# Substitutions in a minibinder against a bacterial transcriptional repressor

Target, a bacterial transcriptional repressor: MHLGADELVETLRRAGLRATAARRAVCEVVATHHEEHLTPASIVAHLSGRVDQSTVYRTLEALEGAGVLVHTHLGHGPAVYHLTDEPVHQHLVCRRCGRTIEIGSPRLAELLAAITDQTGFVADPAHFALSGLCAGCAAADR

Starting binder: MNKKYMSEEFKEYYDELMDQLEDVADDLYELEEENPDNPEFAEAIKEVMELKMKIFKIYMELKR

The two are predicted to dock like this:
Amino acid sequence: MHLGADELVETLRRAGLRATAARRAVCEVVATHHEEHLTPASIVAHLSGRVDQSTVYRTLEALEGAGVLVHTHLGHGPAVYHLTDEPVHQHLVCRRCGRTIEIGSPRLAELLAAITDQTGFVADPAHFALSGLCAGCAAADR
Amino acid sequence: MNKKYMSEEFKEYYDELMDQLEDVADDLYELEEENPDNPEFAEAIKEVMELKMKIFKIYMELKR
Repeated sequence: MHLGADELVETLRRAGLRATAARRAVCEVVATHHEEHLTPASIVAHLSGRVDQSTVYRTLEALEGAGVLVHTHLGHGPAVYHLTDEPVHQHLVCRRCGRTIEIGSPRLAELLAAITDQTGFVADPAHFALSGLCAGCAAADR
Repeated sequence: MNKKYMSEEFKEYYDELMDQLEDVADDLYELEEENPDNPEFAEAIKEVMELKMKIFKIYMELKR
């Protein structure tokens, strides 16, 4: 599950910002184009002049301050923004060495269905992480 | 007092100012929607947007 525009707008509200039409428009671009190399300039271009550059820049800054975006620089180029909610990565995380192991989506769905069948708990597959020991660490810990 | 401390305080004032201007612009858009035949709301919006951009450019120069 990915953060949608409404969730980004709510993030701005929790940061004390009014959910203006301009700020919502920026959130919509971020939510729908998050797989692209999003820059302030590319977001302005997606909005075709509906939102000024200062509002774009400040909205991105607010989302980053709230922890839902991060930026990196690709070489000497402009800042590129990415959503921090790596929700599509289902991980088994070794608590000793930090190694991660990805479960394929069909297998994860089977596991989550079994949990729901037994407990009624409906897990969120987008934010799943299971802590344990990888094979190497488990062998050493015997 | 060094430049870093002045920049952080300036940023707080800048952030508050820009947030208020965005709210004013949003309010003006609502008033324009309710009064579509009055061109003065569109002109006021344009002036607010120009002011926001001017202040934004000043901040970006000082932040460097």

All structures and outcomes here are computed predictions, and none has been tested experimentally.

## Q20→E

Problem: How does Q20→E, in the binder's first helix, compare with the starting design?

Solution: It scores about the same, so the starting design remains the current lead. Neither side chain makes a lasting contact with the target, which may explain why the added charge matters little. Elsewhere, binder Y14 comes to rest against target R58.

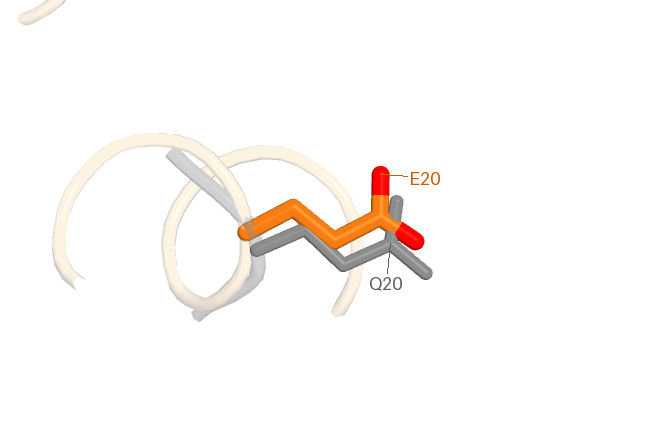
Q20→E, with the old side chain gray and the new one orange; target residues, blue in other close-ups, are too distant to appear. Each close-up shows one of several predicted models, with close polar atoms joined by dashes; the text counts only contacts that most of the models share.

## E22→N/M49→N

Problem: What happens when E22→N/M49→N puts an asparagine in each binder helix?

Solution: The variant scores far below the current lead and has no reliable predicted placement. Binder E22 had hydrogen-bonded to target T20 and T55, while binder M49 lay against target D52. Asparagine may be too short for either role, but the two effects cannot be separated here.

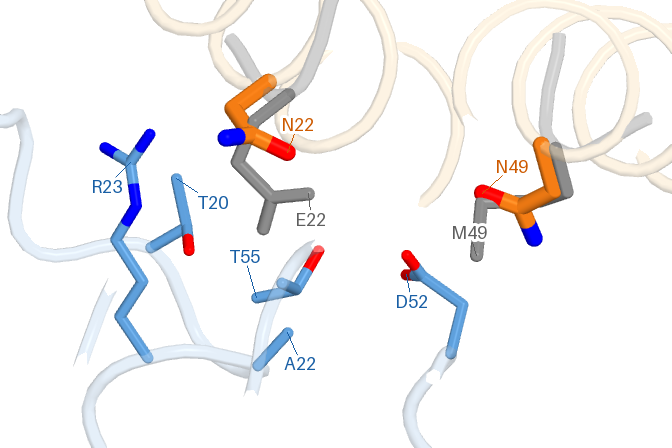
E22→N/M49→N with target T20, A22, R23, D52 and T55.

## D23→K

Problem: D23→K reverses a charge on the first helix. What is the effect?

Solution: It is expected to hurt, and the binder's position becomes uncertain. Binder D23 had formed a salt bridge with target R23 and touched target R18. Lysine probably replaces attraction with repulsion beside these arginines.

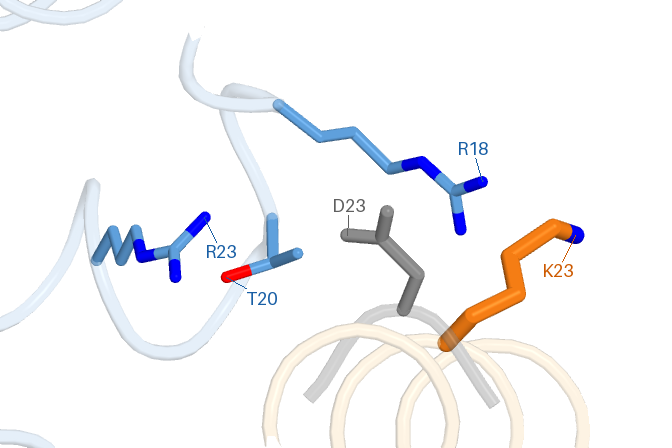
D23→K with target R18, T20 and R23.

## E22→S/D23→I

Problem: How does the binder fare when E22→S/D23→I replaces two neighboring acids?

Solution: It scores far below the current lead, with no dependable docking. Serine likely cannot match binder E22's reach to target T20 and T55, and isoleucine cannot form a salt bridge with target R23. Either loss could contribute.

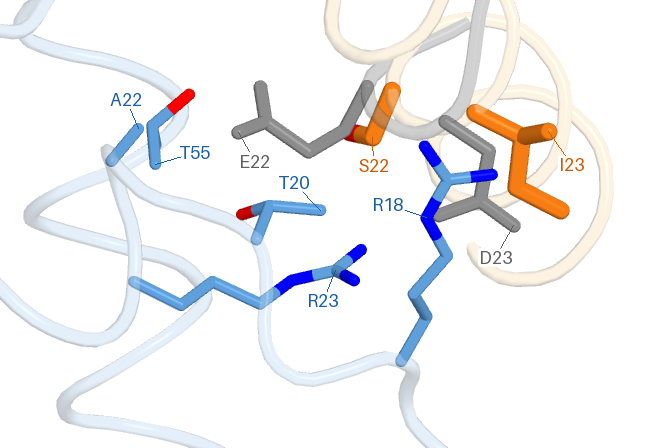
E22→S/D23→I laid onto the earlier design's pose, with target R18, T20, R23 and T55.

## D23→S/D26→L

Problem: D23→S/D26→L exchanges two first-helix aspartates for a small polar residue and a hydrophobic one. Where does it score?

Solution: Below the current lead, and how it sits on the target is unclear. Binder D23 had paired with target R23, while binder D26 paired with target R18 and hydrogen-bonded to the backbone of target A21. Removing both acids plausibly leaves this basic patch poorly matched.

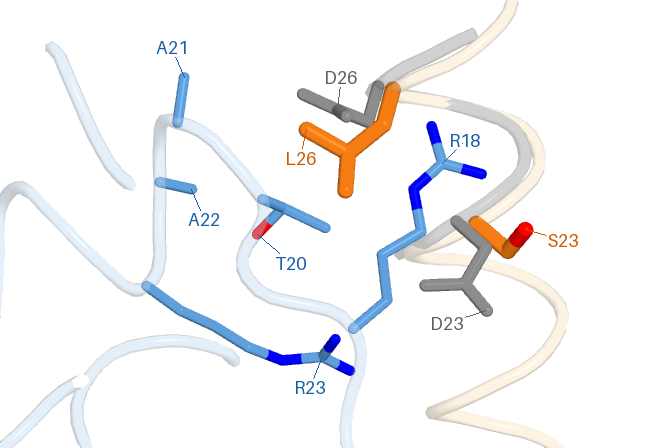
D23→S/D26→L laid onto the earlier design's pose, with target R18, T20, A21 and R23.

## D26→L

Problem: What does D26→L do on its own?

Solution: This substitution is expected to hurt, leaving no trustworthy pose. Leucine could in principle lie against target R18 and T20, but its side chain offers neither a negative charge nor a hydrogen bond to target A21. The site seems to need more than packing.

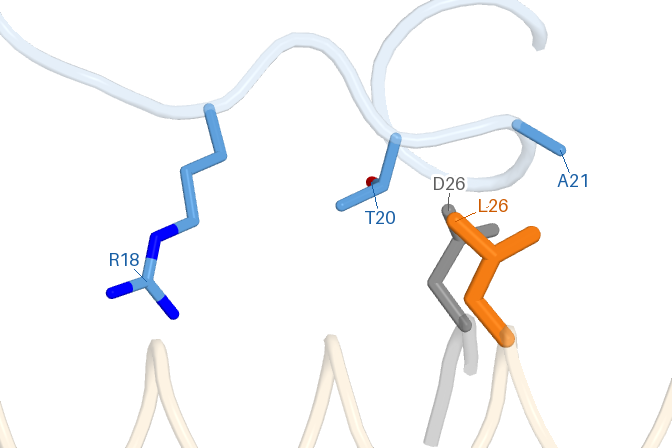
D26→L with target R18, T20 and A21.

## M18→L

Problem: M18→L swaps one hydrophobic side chain for another in the first helix. How does it compare?

Solution: It scores far above the starting design and becomes the current lead. Like methionine, leucine rests against target R58. Binder D19 gains a backbone hydrogen bond with target R23, and binder E22 and Y59 now pack against target T55 and Y57, respectively. Binder D15 loses its backbone hydrogen bond with target R58, and binder M53 leaves target D52. The less flexible leucine may seat the helices better, though these shifts do not clearly explain so large a gain.

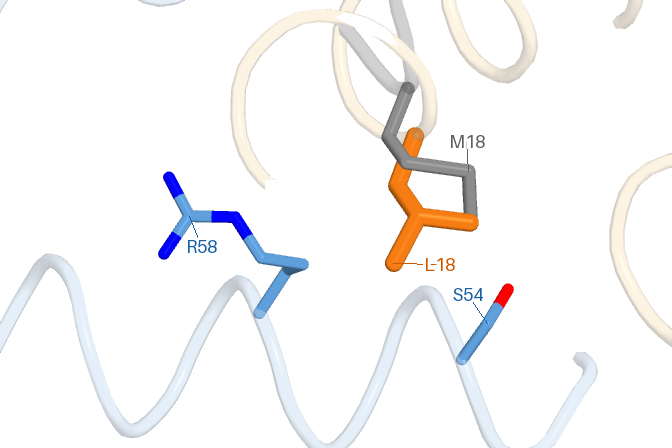
M18→L with target S54 and R58.

## L18→E/M49→V

Problem: What follows when L18→E/M49→V adds an acid to the first helix and shortens a side chain on the second?

Solution: The variant scores level with the current lead and is not kept. Binder E18 still touches target R58 and adds hydrogen bonds to target S54 and T55, but sits near the like charge of target D52. Binder V49 only grazes that aspartate, and binder Y59 loses a hydrogen bond to target E61. Gains and losses may cancel.

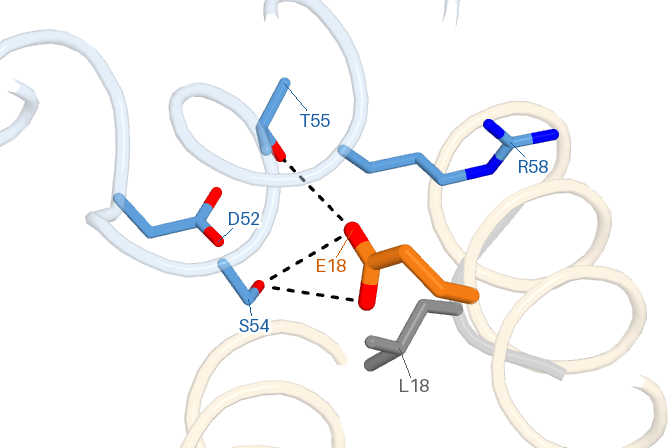
L18→E with target D52, S54, T55 and R58.

## D19→Y/E22→S

Problem: D19→Y/E22→S trades two first-helix acids for hydroxyl-bearing residues. What is the outcome?

Solution: The pair is expected to hurt greatly, and no convincing arrangement emerges. Binder D19 had touched target L17 and formed a salt bridge with target R58, while binder E22 linked target T20 and T55. Disrupting this polar network is the likely cause, with each substitution's share unknown.

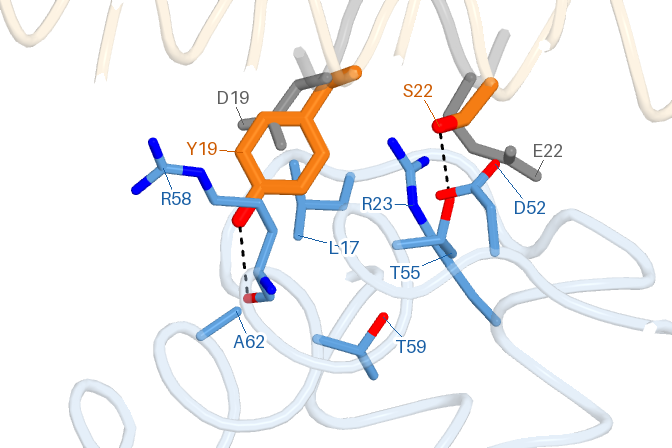
D19→Y/E22→S with target L17, R23, T55 and R58.

## L18→N/D27→N

Problem: How does L18→N/D27→N, placing two amides on the first helix, compare?

Solution: It scores far below the current lead and cannot be placed with confidence. Binder L18 had packed against target R58, and binder D27 had a salt bridge with target R18. The loss of nonpolar surface, of charge, or of both may be responsible.

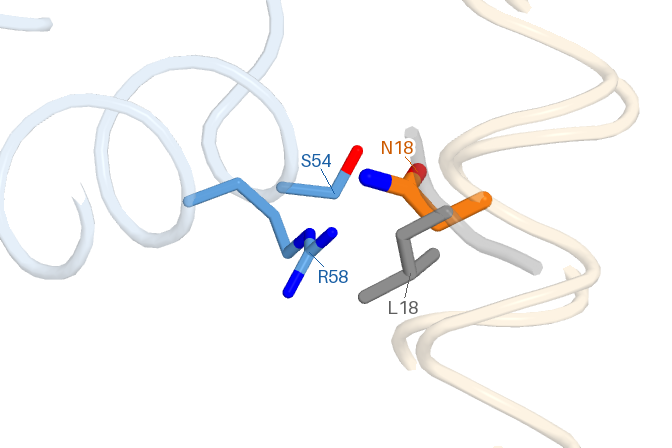
L18→N with target S54 and R58.

## D26→L/D27→E

Problem: D26→L/D27→E removes one acid and lengthens the next. What is expected?

Solution: The variant scores far below the current lead, with its docking unresolved. Both binder aspartates had formed salt bridges with target R18. A longer acid at position 27 apparently cannot replace binder D26, which also reached the backbone of target A21.

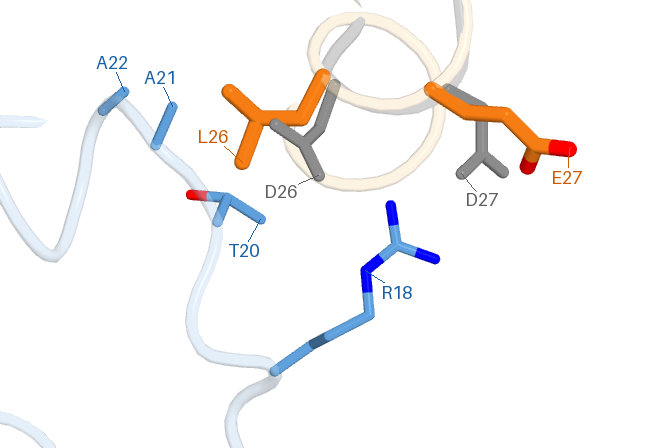
D26→L/D27→E laid onto the earlier design's pose, with target R18, T20 and A21.

## D26→N

Problem: D26→N keeps the side chain's shape and removes its charge. How does it fare?

Solution: It is expected to hurt badly, and the pose becomes unreliable. Because asparagine is similar in size and still polar, the result suggests that negative charge matters beside target R18 and the backbone of target A21.

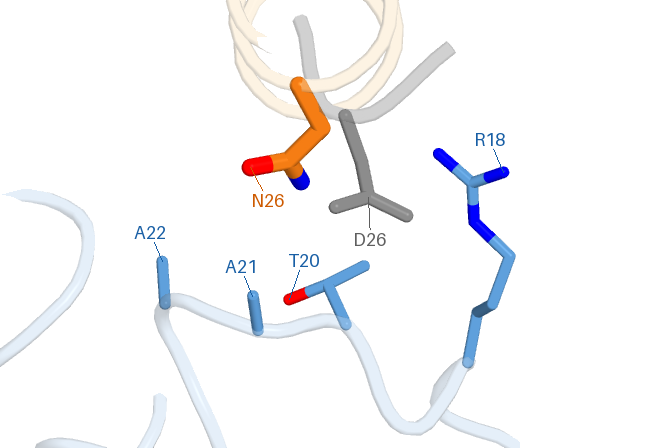
D26→N with target R18, T20, A21 and A22.

## F56→V

Problem: What does F56→V, a smaller hydrophobic residue on the second helix, do?

Solution: The variant scores far below the current lead and finds no clear seat on the target. The ring of binder F56 had covered target Q53, S54 and Y57. Valine is probably too small to span that stretch, and it is also less suited to a helix.

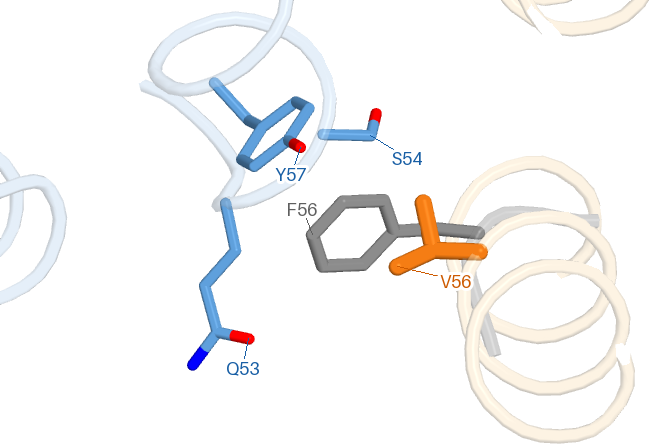
F56→V laid onto the earlier design's pose, with target Q53, S54 and Y57.

## L18→W

Problem: L18→W brings a large aromatic ring next to target R58. What is the effect?

Solution: It is expected to hurt severely, leaving the complex poorly defined. Tryptophan can stack with arginine, but the space that binder L18 occupies against target R58 may not accommodate so bulky a ring.

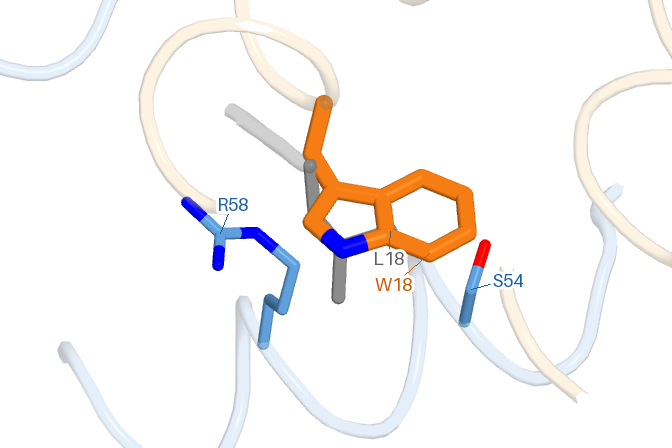
L18→W with target S54 and R58.

## K52→Y

Problem: Where does K52→Y, replacing a second-helix amine with a phenol, score?

Solution: Far below the current lead, without a dependable placement. Binder K52 had made a salt bridge with target D52 and a hydrogen bond to target T55. Its charge may also ease the closeness of binder E22 to target D52, which neutral tyrosine could not do.

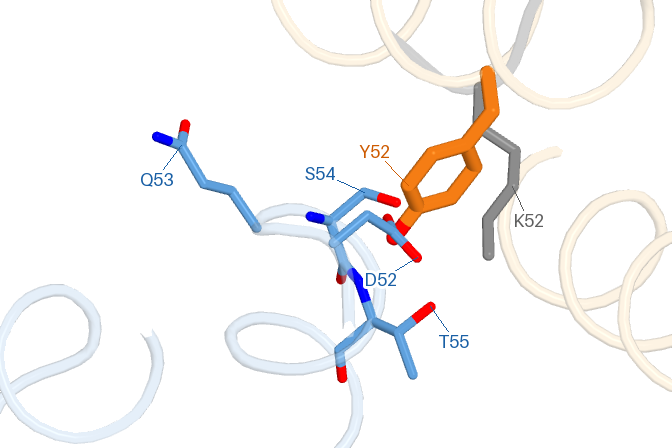
K52→Y laid onto the earlier design's pose, with target D52, Q53, S54 and T55.

## L18→F/Y59→L

Problem: L18→F/Y59→L adds a ring to the first helix and removes one from the second. What results?

Solution: This variant scores far below the current lead, and its orientation is uncertain. Binder Y59 had lain against target Y57 and hydrogen-bonded to target E61, a bond leucine's side chain cannot make. Phenylalanine may also crowd target R58, but neither effect is isolated.

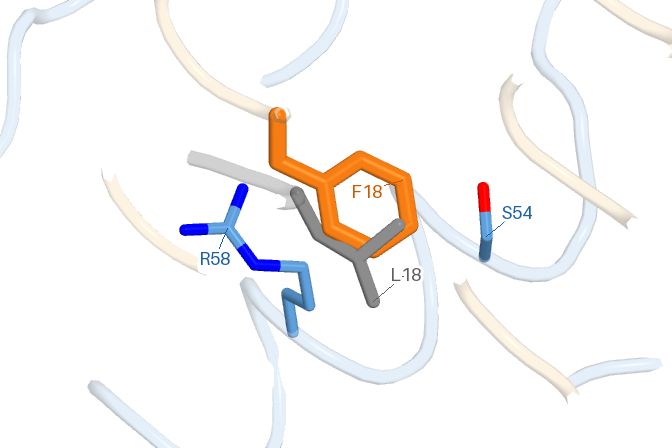
L18→F with target S54 and R58.

## M49→N

Problem: How does M49→N fare as a single substitution on the second helix?

Solution: It is expected to hurt greatly. Methionine had lain against target D52, which asparagine scarcely reaches. Binder K11 loses its salt bridge with target E61 and binder D19 leaves target L17, while other contacts appear, including binder M53 with target D52. These mixed changes do not explain the size of the drop.

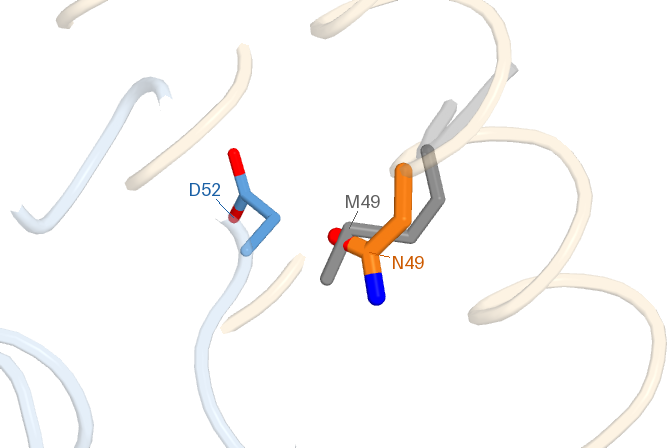
M49→N with target D52.

## D15→R/D26→E

Problem: D15→R/D26→E reverses one charge and lengthens an acid, both on the first helix. How does it compare?

Solution: It scores above the current lead and takes its place. Binder R15 still touches target R58, although like charges replace a salt bridge. Binder E26 keeps the contacts with target T20 and the A21 backbone, and now packs against target R18, while binder E30 takes up a salt bridge to that arginine. Binder Y59 gains packing against target E61, which loses its salt bridge with binder K11. The rearrangement around target R18 may help, but neither substitution can be credited alone.

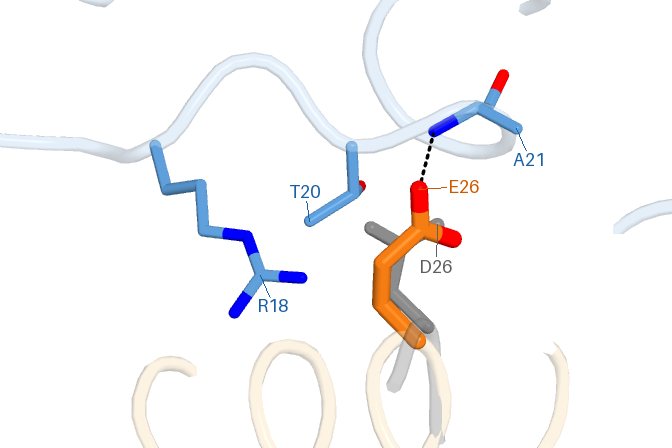
D26→E with target R18, T20 and A21.

## M49→R

Problem: What happens when M49→R puts a long, positive side chain on the second helix?

Solution: The score is essentially unchanged, so the current lead stays. Binder M49 only brushes target D52 in this design, whereas arginine hydrogen-bonds to the backbone of target G49 and R50. Binder M53 also meets target D52, yet the added contacts bring no evident advantage.

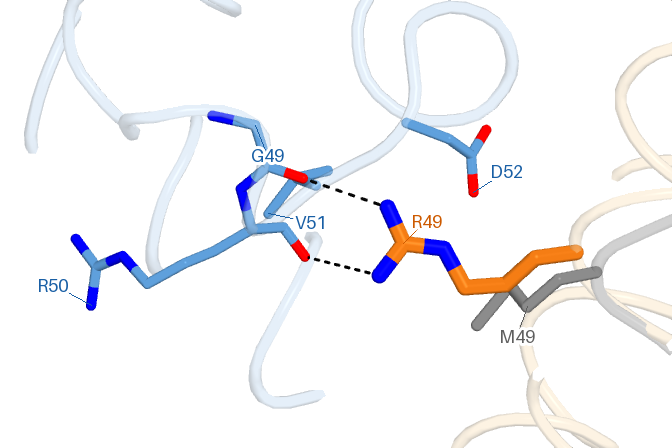
M49→R with target G49, R50, V51 and D52.

## The final design

The best design carries M18→L and D15→R/D26→E. It scores far above the start, and its interface is predicted with confidence.

Final binder: MNKKYMSEEFKEYYRELLDQLEDVAEDLYELEEENPDNPEFAEAIKEVMELKMKIFKIYMELKR

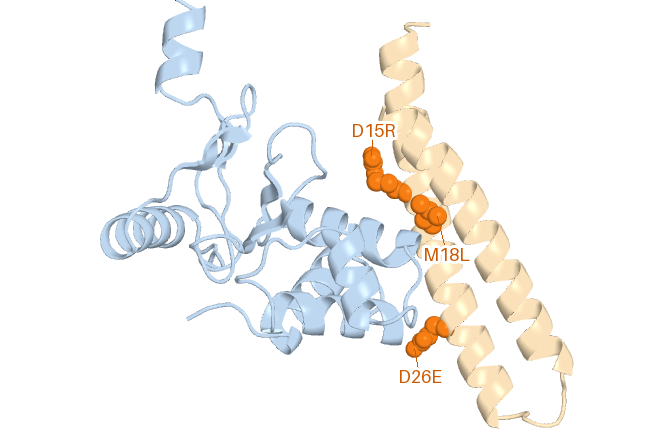
The final complex, with the target pale blue, the binder pale orange and the side chains changed by D15→R/M18→L/D26→E as orange spheres.

## What this target wants from a binder

The predictions favor a largely acidic first helix facing the target's arginines. Binder D19 pairs with target R58, binder D23 with target R23, and binder D27 and E30 with target R18, while binder E22 hydrogen-bonds to target T20 and T55. Binder position 26 does best with an acid reaching the backbone of target A21. Position 15 need not be acidic, since arginine is accepted there alongside E26. At position 18, leucine is favored against target R58, with glutamate comparable when paired with M49→V.

On the second helix, the predictions favor positive K52 beside target D52 and aromatic F56 across target Q53, S54 and Y57. Binder Y59, M60 and K63 add packing around target Y57. Position 49 tolerates methionine or arginine, and valine in the one pairing tried.

The substitutions expected to hurt, and so best avoided, are lysine at binder position 23, leucine or asparagine at 26, tryptophan at 18, asparagine at 49, tyrosine at 52 and valine at 56. Removing the acids at 19, 22 or 27, replacing Y59, or putting asparagine or phenylalanine at 18 also looks unfavorable, although that evidence comes only from paired substitutions.